User: The target is a pyridoxamine 5'-phosphate oxidase family protein from Actinomycetes, possibly just one domain of it. Its sequence is MSDQQGTAEVLSVSAAWALLREEAVGRVCVVVDGQPEIFPVNFLVDHGSIVFRTAEGTKLNASIGRPVAFEVVSYDLSNGEAWSVVLKGMAREVVRMHELIDTLQLPLFPWHAAPKPQVVRIEPTVISGRRFHAVAHDGSAVPAPRRSAHE

The starting design, a 73-residue minibinder, is SEKFEKFMARMAELQAKALKKIKNGELNLREALREFFAELKEAGEGVEYDQEEKLKFLKNLSAFIKEAERIAQ

Computed backbone of the complex, before any changes:
């Protein structure tokens, strides 16, 4: 039984990926010592996966080798539309040379500026997306609520 | 590993080729680097690295790019 939060459209897999390709920032969720942690990351879509960089010694390093969730939300004030894409999968460090070379050509960050950068790829097992329209209260246009995690 | 060392040797060949094309005016810097990276990716197929090898590769690549930029001036 679905929750009633206004009209929602379930996105096709291809539409969800298309939306992700237009965005630069998402959130990675990983469980560390039994505690869910959420980190904003600058990411790119690459060959059906999510690629992002982390600095050595950060809490986000704990995502390597673990199941993660990844989420992007967006809200368009001009038409009141919002969408959410959630992706679940396994995070792994890039250890293949051809992948590293591809990643060096992506505009994530200057590769030579960060000491000991780690490149992480999320191999998806599930992707889902929803699009919905914010509903004005009292018959007036309502600013969309702040973005939230969606299924 | 043996595959990584063969890859690094091939990389050195590709670097020399790129620098020569820049020096003789056959390609500008952008064109030479584009060709170099395409060929390097192909050479890297099937090659994996550990952390030490990653650092060796990145240090070597950085030095090459610096030299290519110098020659292209």
């Amino acid at each position: 039984m679905s929750d009633q939060q206004g009209t929602a459209e379930v996105l096709s897999v291809s539409a969800a990926w298309a939306l992700l390709r237009e965005e630069a920032v998402g959130r990675v969720c990983v469980v560390v010592d039994g505690q869910p942690e959420i980190f904003p990351v600058n990411f790119l879509v690459d060959h059906g996966s999510i690629v992002f960089r982390t600095a050595e010694g950060t809490k986000l390093n704990a995502s390597i080798g673990r199941p993660v969730a990844f989420e992007v939300v967006s809200y368009d004030l001009s038409n009141g539309e919002a969408w959410s894409v959630v992706l679940k999968g396994m995070a792994r460090e890039v250890v293949r040379m051809h992948e590293l070379i591809d990643t060096l050509q992506l505009p994530l960050f200057p590769w030579h500026a960060a000491p000991k950068p780690q490149v992480v790829r999320i191999e998806p097992t599930v992707i889902s997306g929803r699009r919905f329209h914010a509903v004005a209260h009292d018959g007036s246009a309502v600013p969309a609520p702040r973005r939230s995690a969606h299924e | 590993s043996e595959k990584f060392e063969k890859f690094m040797a091939r990389m050195a060949e590709l670097q020399a080729k790129a620098l020569k094309k820049i020096k003789n005016g056959e390609l500008n810097l952008r064109e030479a680097l584009r060709e170099f990276f395409a060929e390097l990716k192909e050479a890297g197929e099937g090659v994996e690295y550990d952390q030490e090898e990653k650092l060796k590769f990145l240090k070597n690549l950085s030095a090459f790019i610096k030299e290519a930029e110098r020659i292209a001036q």

Where is the site?

Advisor: It centers on the target's helical stretch from M97 to Q105, along with the preceding loop, V94 to R96, and nearby loop and strand residues. All structures and binding effects here come from prediction, not laboratory measurement.

User: The first trial is Q to Y at position 51. Would that be expected to raise or lower binding?

Advisor: Neither; predicted binding stays about the same. In the binder's third helix, Q51 only grazes target E93, and tyrosine only grazes target E56. The mutation is not kept.

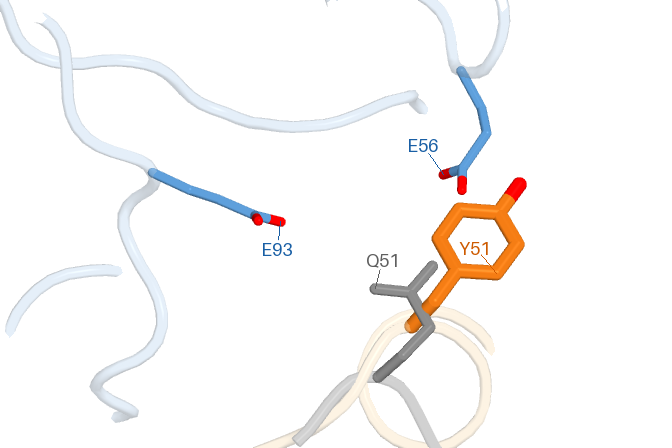
Q to Y at position 51 near target E56 and E93, with the old side chain gray, the new one orange and target residues blue. The close-ups each come from a single predicted structure, whose polar contacts are dashed; the text follows the consensus of the predictions, so the two can differ.

User: Tell me if F to S at position 7, F to W at 37 and Y to E at 49 together compromise binding.

Advisor: Yes, predicted binding is compromised. Originally, binder F7 lies against target M97 and I101, binder F37 against target Q105, and binder Y49 along target V94 to M97 and L100. The variant cannot be placed reliably. Losing aromatic surface may hurt, but no single mutation can be blamed.

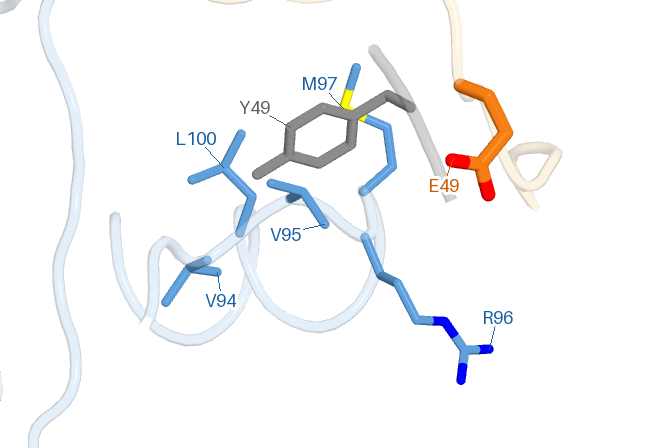
Y to E at position 49, with target V94 to M97 and L100.

User: Is L to F at position 40 likely to be harmful?

Advisor: Yes, likely very harmful. L40, in the binder's second helix, rests against target I101. With phenylalanine there is no dependable model of the complex, suggesting the ring is too bulky here.

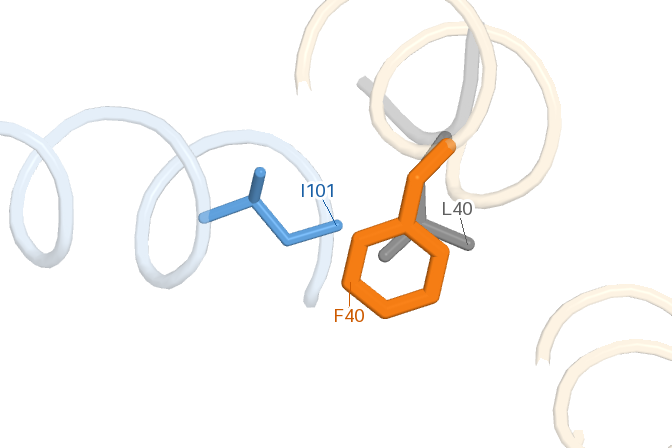
L to F at position 40, with target I101.

User: Would E to M at position 48 be expected to raise or lower binding?

Advisor: Neither, most likely. The binder's loop residue E48 forms a salt bridge with target R96, while methionine leans on target V95 instead. The bridge seems dispensable, or the nonpolar contact compensates. E48 stays.

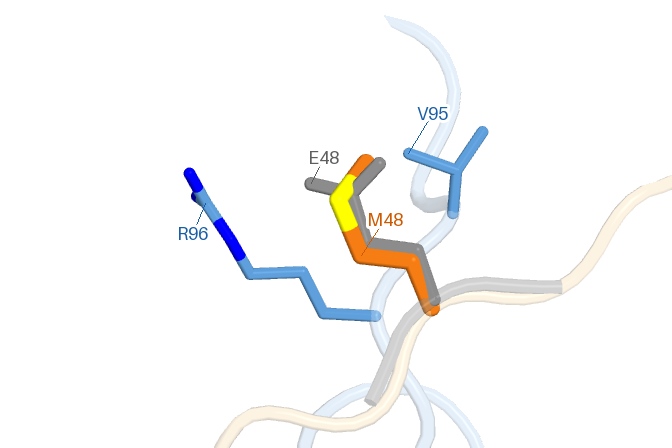
E to M at position 48, with target V95 and R96.

User: Tell me if Y to F at position 49 compromises binding.

Advisor: Yes, severely, according to the prediction. Binder Y49 hydrogen-bonds to the backbone of target V94 and pairs its own backbone with target V95. Phenylalanine lacks only the hydroxyl, yet yields no trustworthy placement, so that group probably anchors the loop.

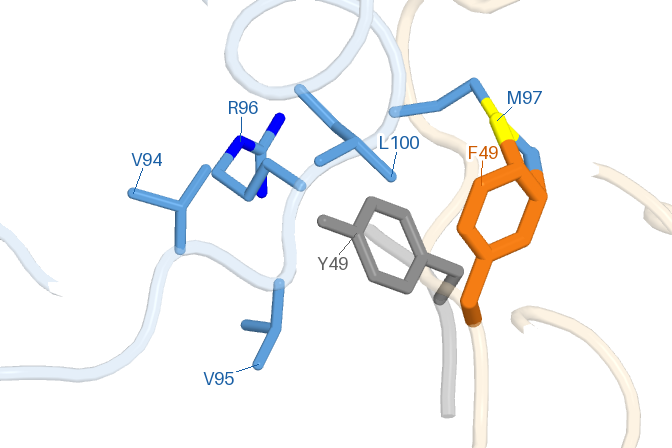
Y to F at position 49, with target V94 to M97 and L100.

User: Is F to S at position 57 likely to be harmful?

Advisor: Yes, likely harmful. From the binder's third helix, F57 covers target M97, L100 and L104. With serine, the binder's position is uncertain; a small polar side chain presumably leaves this greasy patch unfilled.

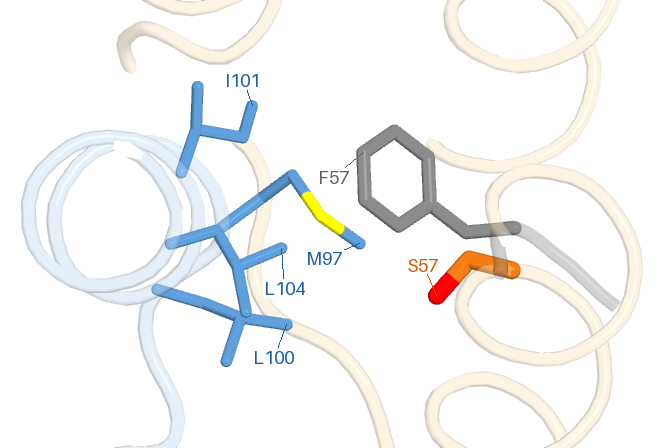
F to S at position 57, with target M97, L100, I101 and L104.

User: Is K to L at position 54 predicted to raise or lower binding?

Advisor: Raise it, most likely. K54, in the binder's third helix, makes a salt bridge with target E93 and a hydrogen bond to the backbone of target P117. Leucine trades these for packing against target L100, P117 and Q118. Burying nonpolar surface apparently pays better here. This becomes the best design so far.

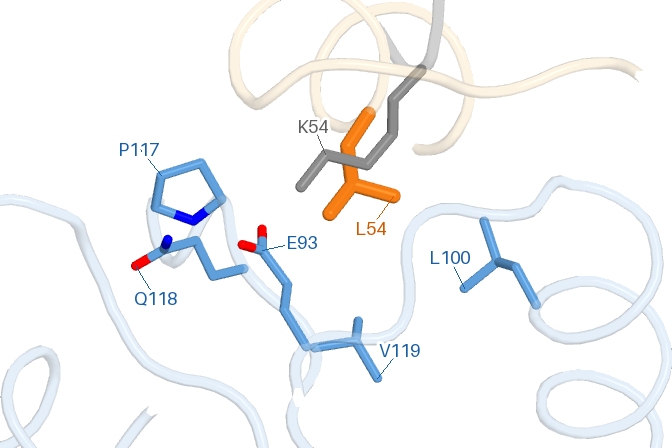
K to L at position 54, with target E93, L100, P117, Q118 and V119.

User: Tell me if F to L at position 7, F to L at 37 and Y to I at 49 compromise that design's binding.

Advisor: Yes, binding is predicted to suffer. Binder L7 keeps target M97 but loses I101, which binder L37 and K41 now reach. Binder I49 retains the backbone pairing with target V95 and contact with M97, but loses tyrosine's other interactions. Binder F4 also leaves target M97. The losses may outweigh the gains, though their shares are unclear.

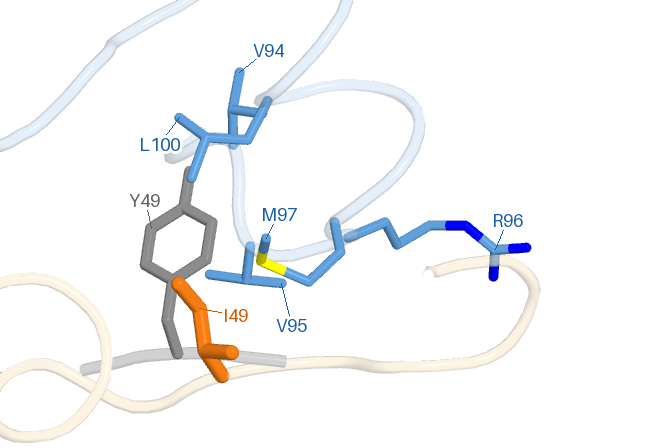
Y to I at position 49, with target V94 to M97 and L100.

User: Is Y to L at position 49 alone likely to be harmful?

Advisor: Yes, likely harmful. Leucine preserves the pairing with target V95 and touches M97, but gives up the V94 hydrogen bond and the wider packing. Binder F4, F7 and L54 lose contacts too, while binder F37 and K41 gain target I101. This suggests tyrosine helps seat the whole binder.

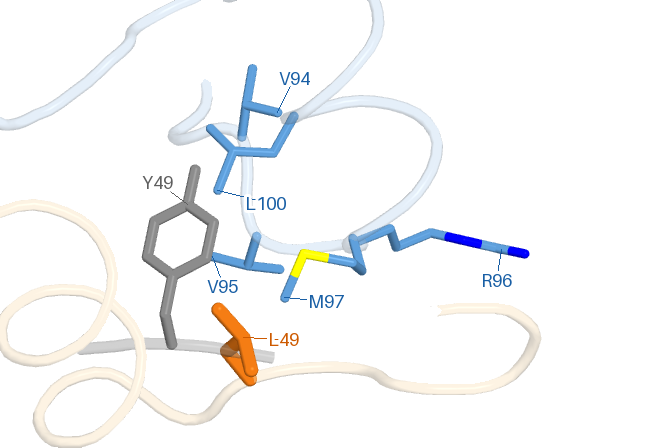
Y to L at position 49, with target V94 to M97 and L100.

User: Would L to F at position 40, F to Y at 57 and L to F at 61 be expected to raise or lower binding?

Advisor: Lower it sharply, most likely. Binder L40 and F57 sit against the target's helix, and binder L61 brushes target L104. Enlarging all three leaves no credible arrangement, perhaps through crowding. The mutation at 40 is damaging alone, so the others cannot be judged.

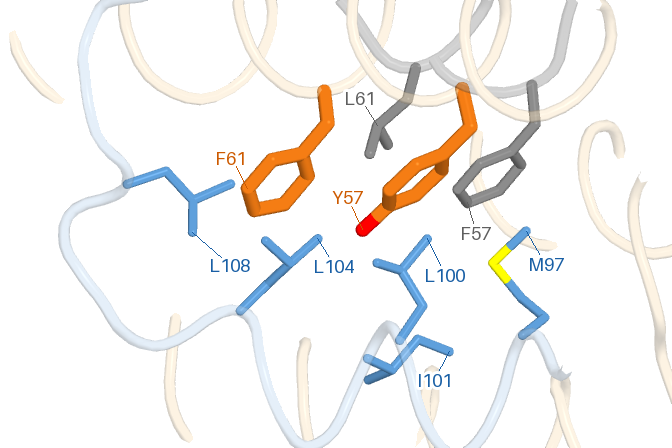
F to Y at position 57 and L to F at 61, with target M97, L100, I101, L104 and L108.

User: Tell me if L to M at position 27, N to V at 60 and S to D at 62 compromise binding.

Advisor: They don't; they are predicted to strengthen it. Binder positions 27 and 60 have no consistent target contact before or after, and 62 merely shifts from grazing target W111 to grazing A113. The contacts don't explain the gain. All three carry forward in the best design so far.

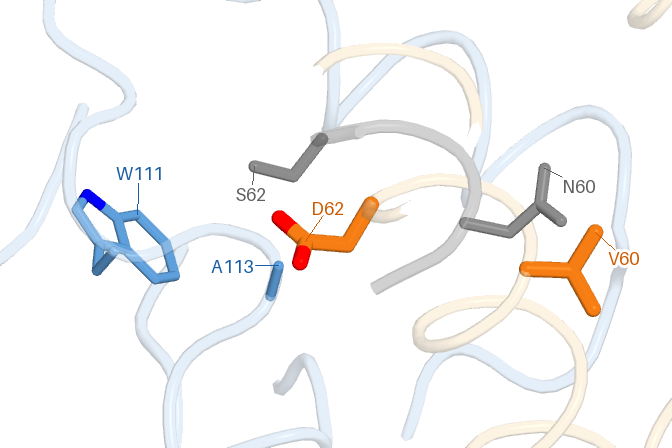
S to D at position 62 and N to V at 60, with target W111 and A113.

User: On this background, is Q to Y at position 51 likely to be harmful?

Advisor: No, likely beneficial. Binder Q51 now skims target E56, P117 and Q118, and tyrosine settles firmly against them, its broad ring plausibly suiting the proline. The same mutation looks neutral in the first trial, so the intervening changes, perhaps nearby binder L54, seem to position it. It joins the best design so far.

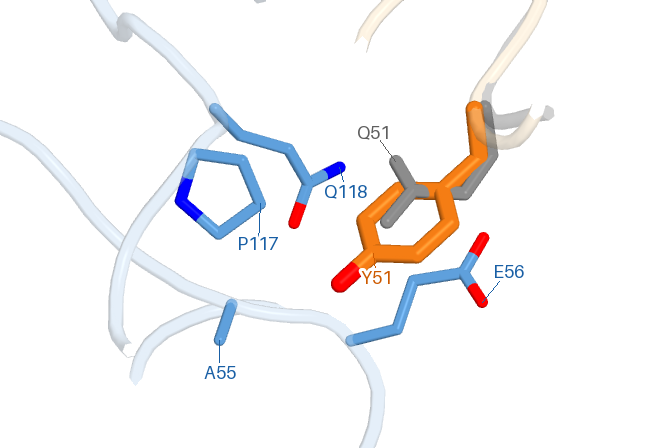
Q to Y at position 51, with target A55, E56, P117 and Q118.

User: Are F to I at position 7, K to L at 41 and I to L at 65 predicted to raise or lower binding?

Advisor: Lower it, most likely. Binder I7 loses target I101. Binder L41 keeps target H98 and D102 and adds I101, but cannot form lysine's salt bridge with D102. Binder L65 gains target W111. The missing bridge is a possible cause, though this trial doesn't isolate it.

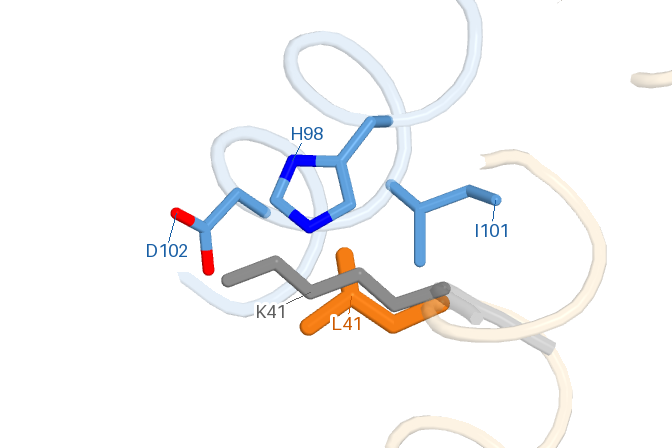
K to L at position 41, with target H98, I101 and D102.

User: Tell me if L to Q at position 40 compromises binding.

Advisor: Yes, modelled binding is weaker. Glutamine still meets target I101, but a polar amide is probably a poor partner for it. Taken with the phenylalanine result, this position seems to need both moderate size and nonpolar character.

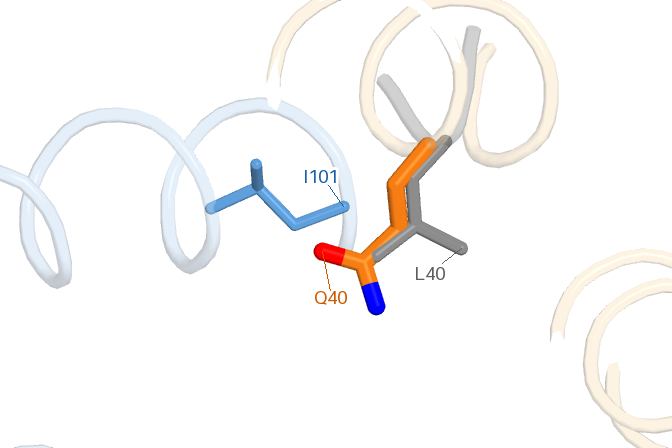
L to Q at position 40, with target I101.

User: Are F to I at position 7, F to Y at 37 and D to Q at 62 likely to be harmful?

Advisor: No, likely neutral. Binder I7 again loses target I101, but binder Y37 picks it up while keeping Q105. Binder Q62 sits closer against target W111 and H112, and binder Y49 loses some packing with target V94. Gains and losses may cancel. None of these mutations is kept.

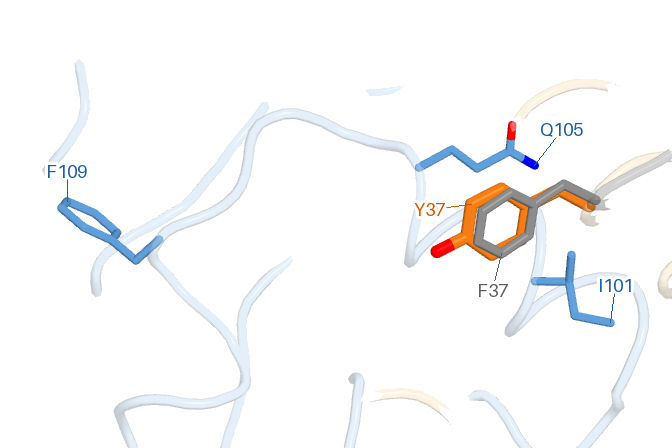
F to Y at position 37, with target I101, Q105 and F109.

User: Would F to M at position 7, G to V at 44 and E to L at 69 be expected to raise or lower binding?

Advisor: Lower it, most likely. Binder M7 loses target I101, and binder L69 stays off the interface. Where glycine only skirts target M97 and H98, valine presses against them and I101. Binder Y49 gains a hydrogen bond to target V95, but binder V47 loses its backbone bond and packing with target M97, and binder K41 its packing with target D102. Valine may wedge the loop away, though it isn't tested alone.

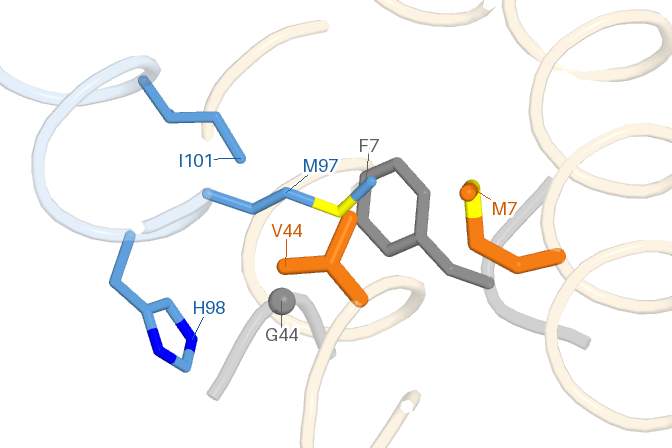
G to V at position 44 and F to M at 7, with target M97, H98 and I101.

User: Tell me if K to E at position 20, Y to A at 49 and Y to Q at 51 compromise binding.

Advisor: Yes, the predicted loss is large. Binder position 20 stays away from the target, and binder A49 keeps only the backbone pairing with target V95. Binder Q51 hydrogen-bonds to target E56 but releases P117 and Q118, while binder F4 loses target M97. Removing both tyrosines probably explains much of it, consistent with their individual trials.

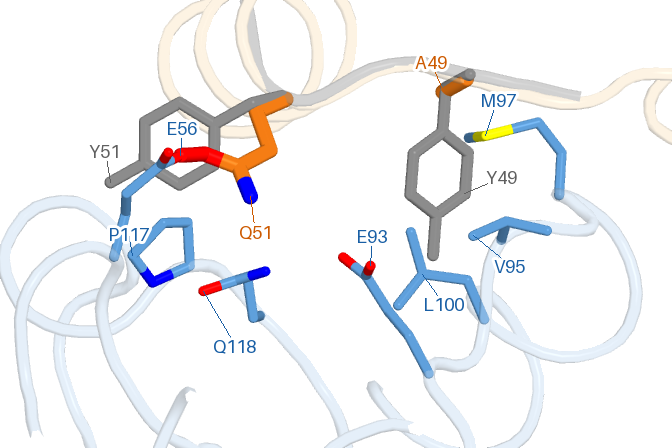
Y to A at position 49 and Y to Q at 51, with target E56, E93, V95, M97, L100, P117 and Q118.

User: Which design is best overall?

Advisor: The one carrying L to M at position 27, Q to Y at 51, K to L at 54, N to V at 60 and S to D at 62. It is predicted to bind far better than the start, with a confidently modelled interface. Its sequence is SEKFEKFMARMAELQAKALKKIKNGEMNLREALREFFAELKEAGEGVEYDYEELLKFLKVLDAFIKEAERIAQ

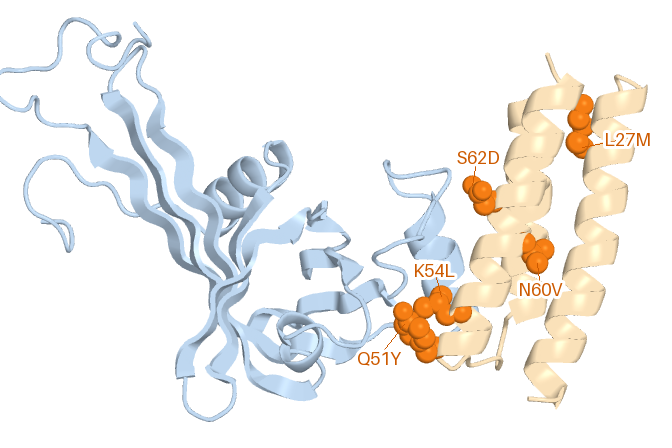
The final complex, with the target pale blue, the binder pale orange and side chains that differ from the start as orange spheres.

User: What does this target want from a binder?

Advisor: The predictions favor a loop with backbone hydrogen bonds to target V95 and M97, and specifically tyrosine at binder position 49, able to bond to target V94's backbone. They favor nonpolar cover for the target's helix: binder L40 against target I101 and binder F57 over target M97 and L100, supported by binder F4, F7 and L58. Target P117 and Q118 suit leucine at binder position 54 and, in the final setting, tyrosine at 51.

Binder K41's salt bridge with target D102 may be worth keeping, while binder E48's looks replaceable. The predictions argue against replacing binder Y49, putting a ring or polar amide at 40, shrinking 57 to serine and, less certainly, adding bulk at 44.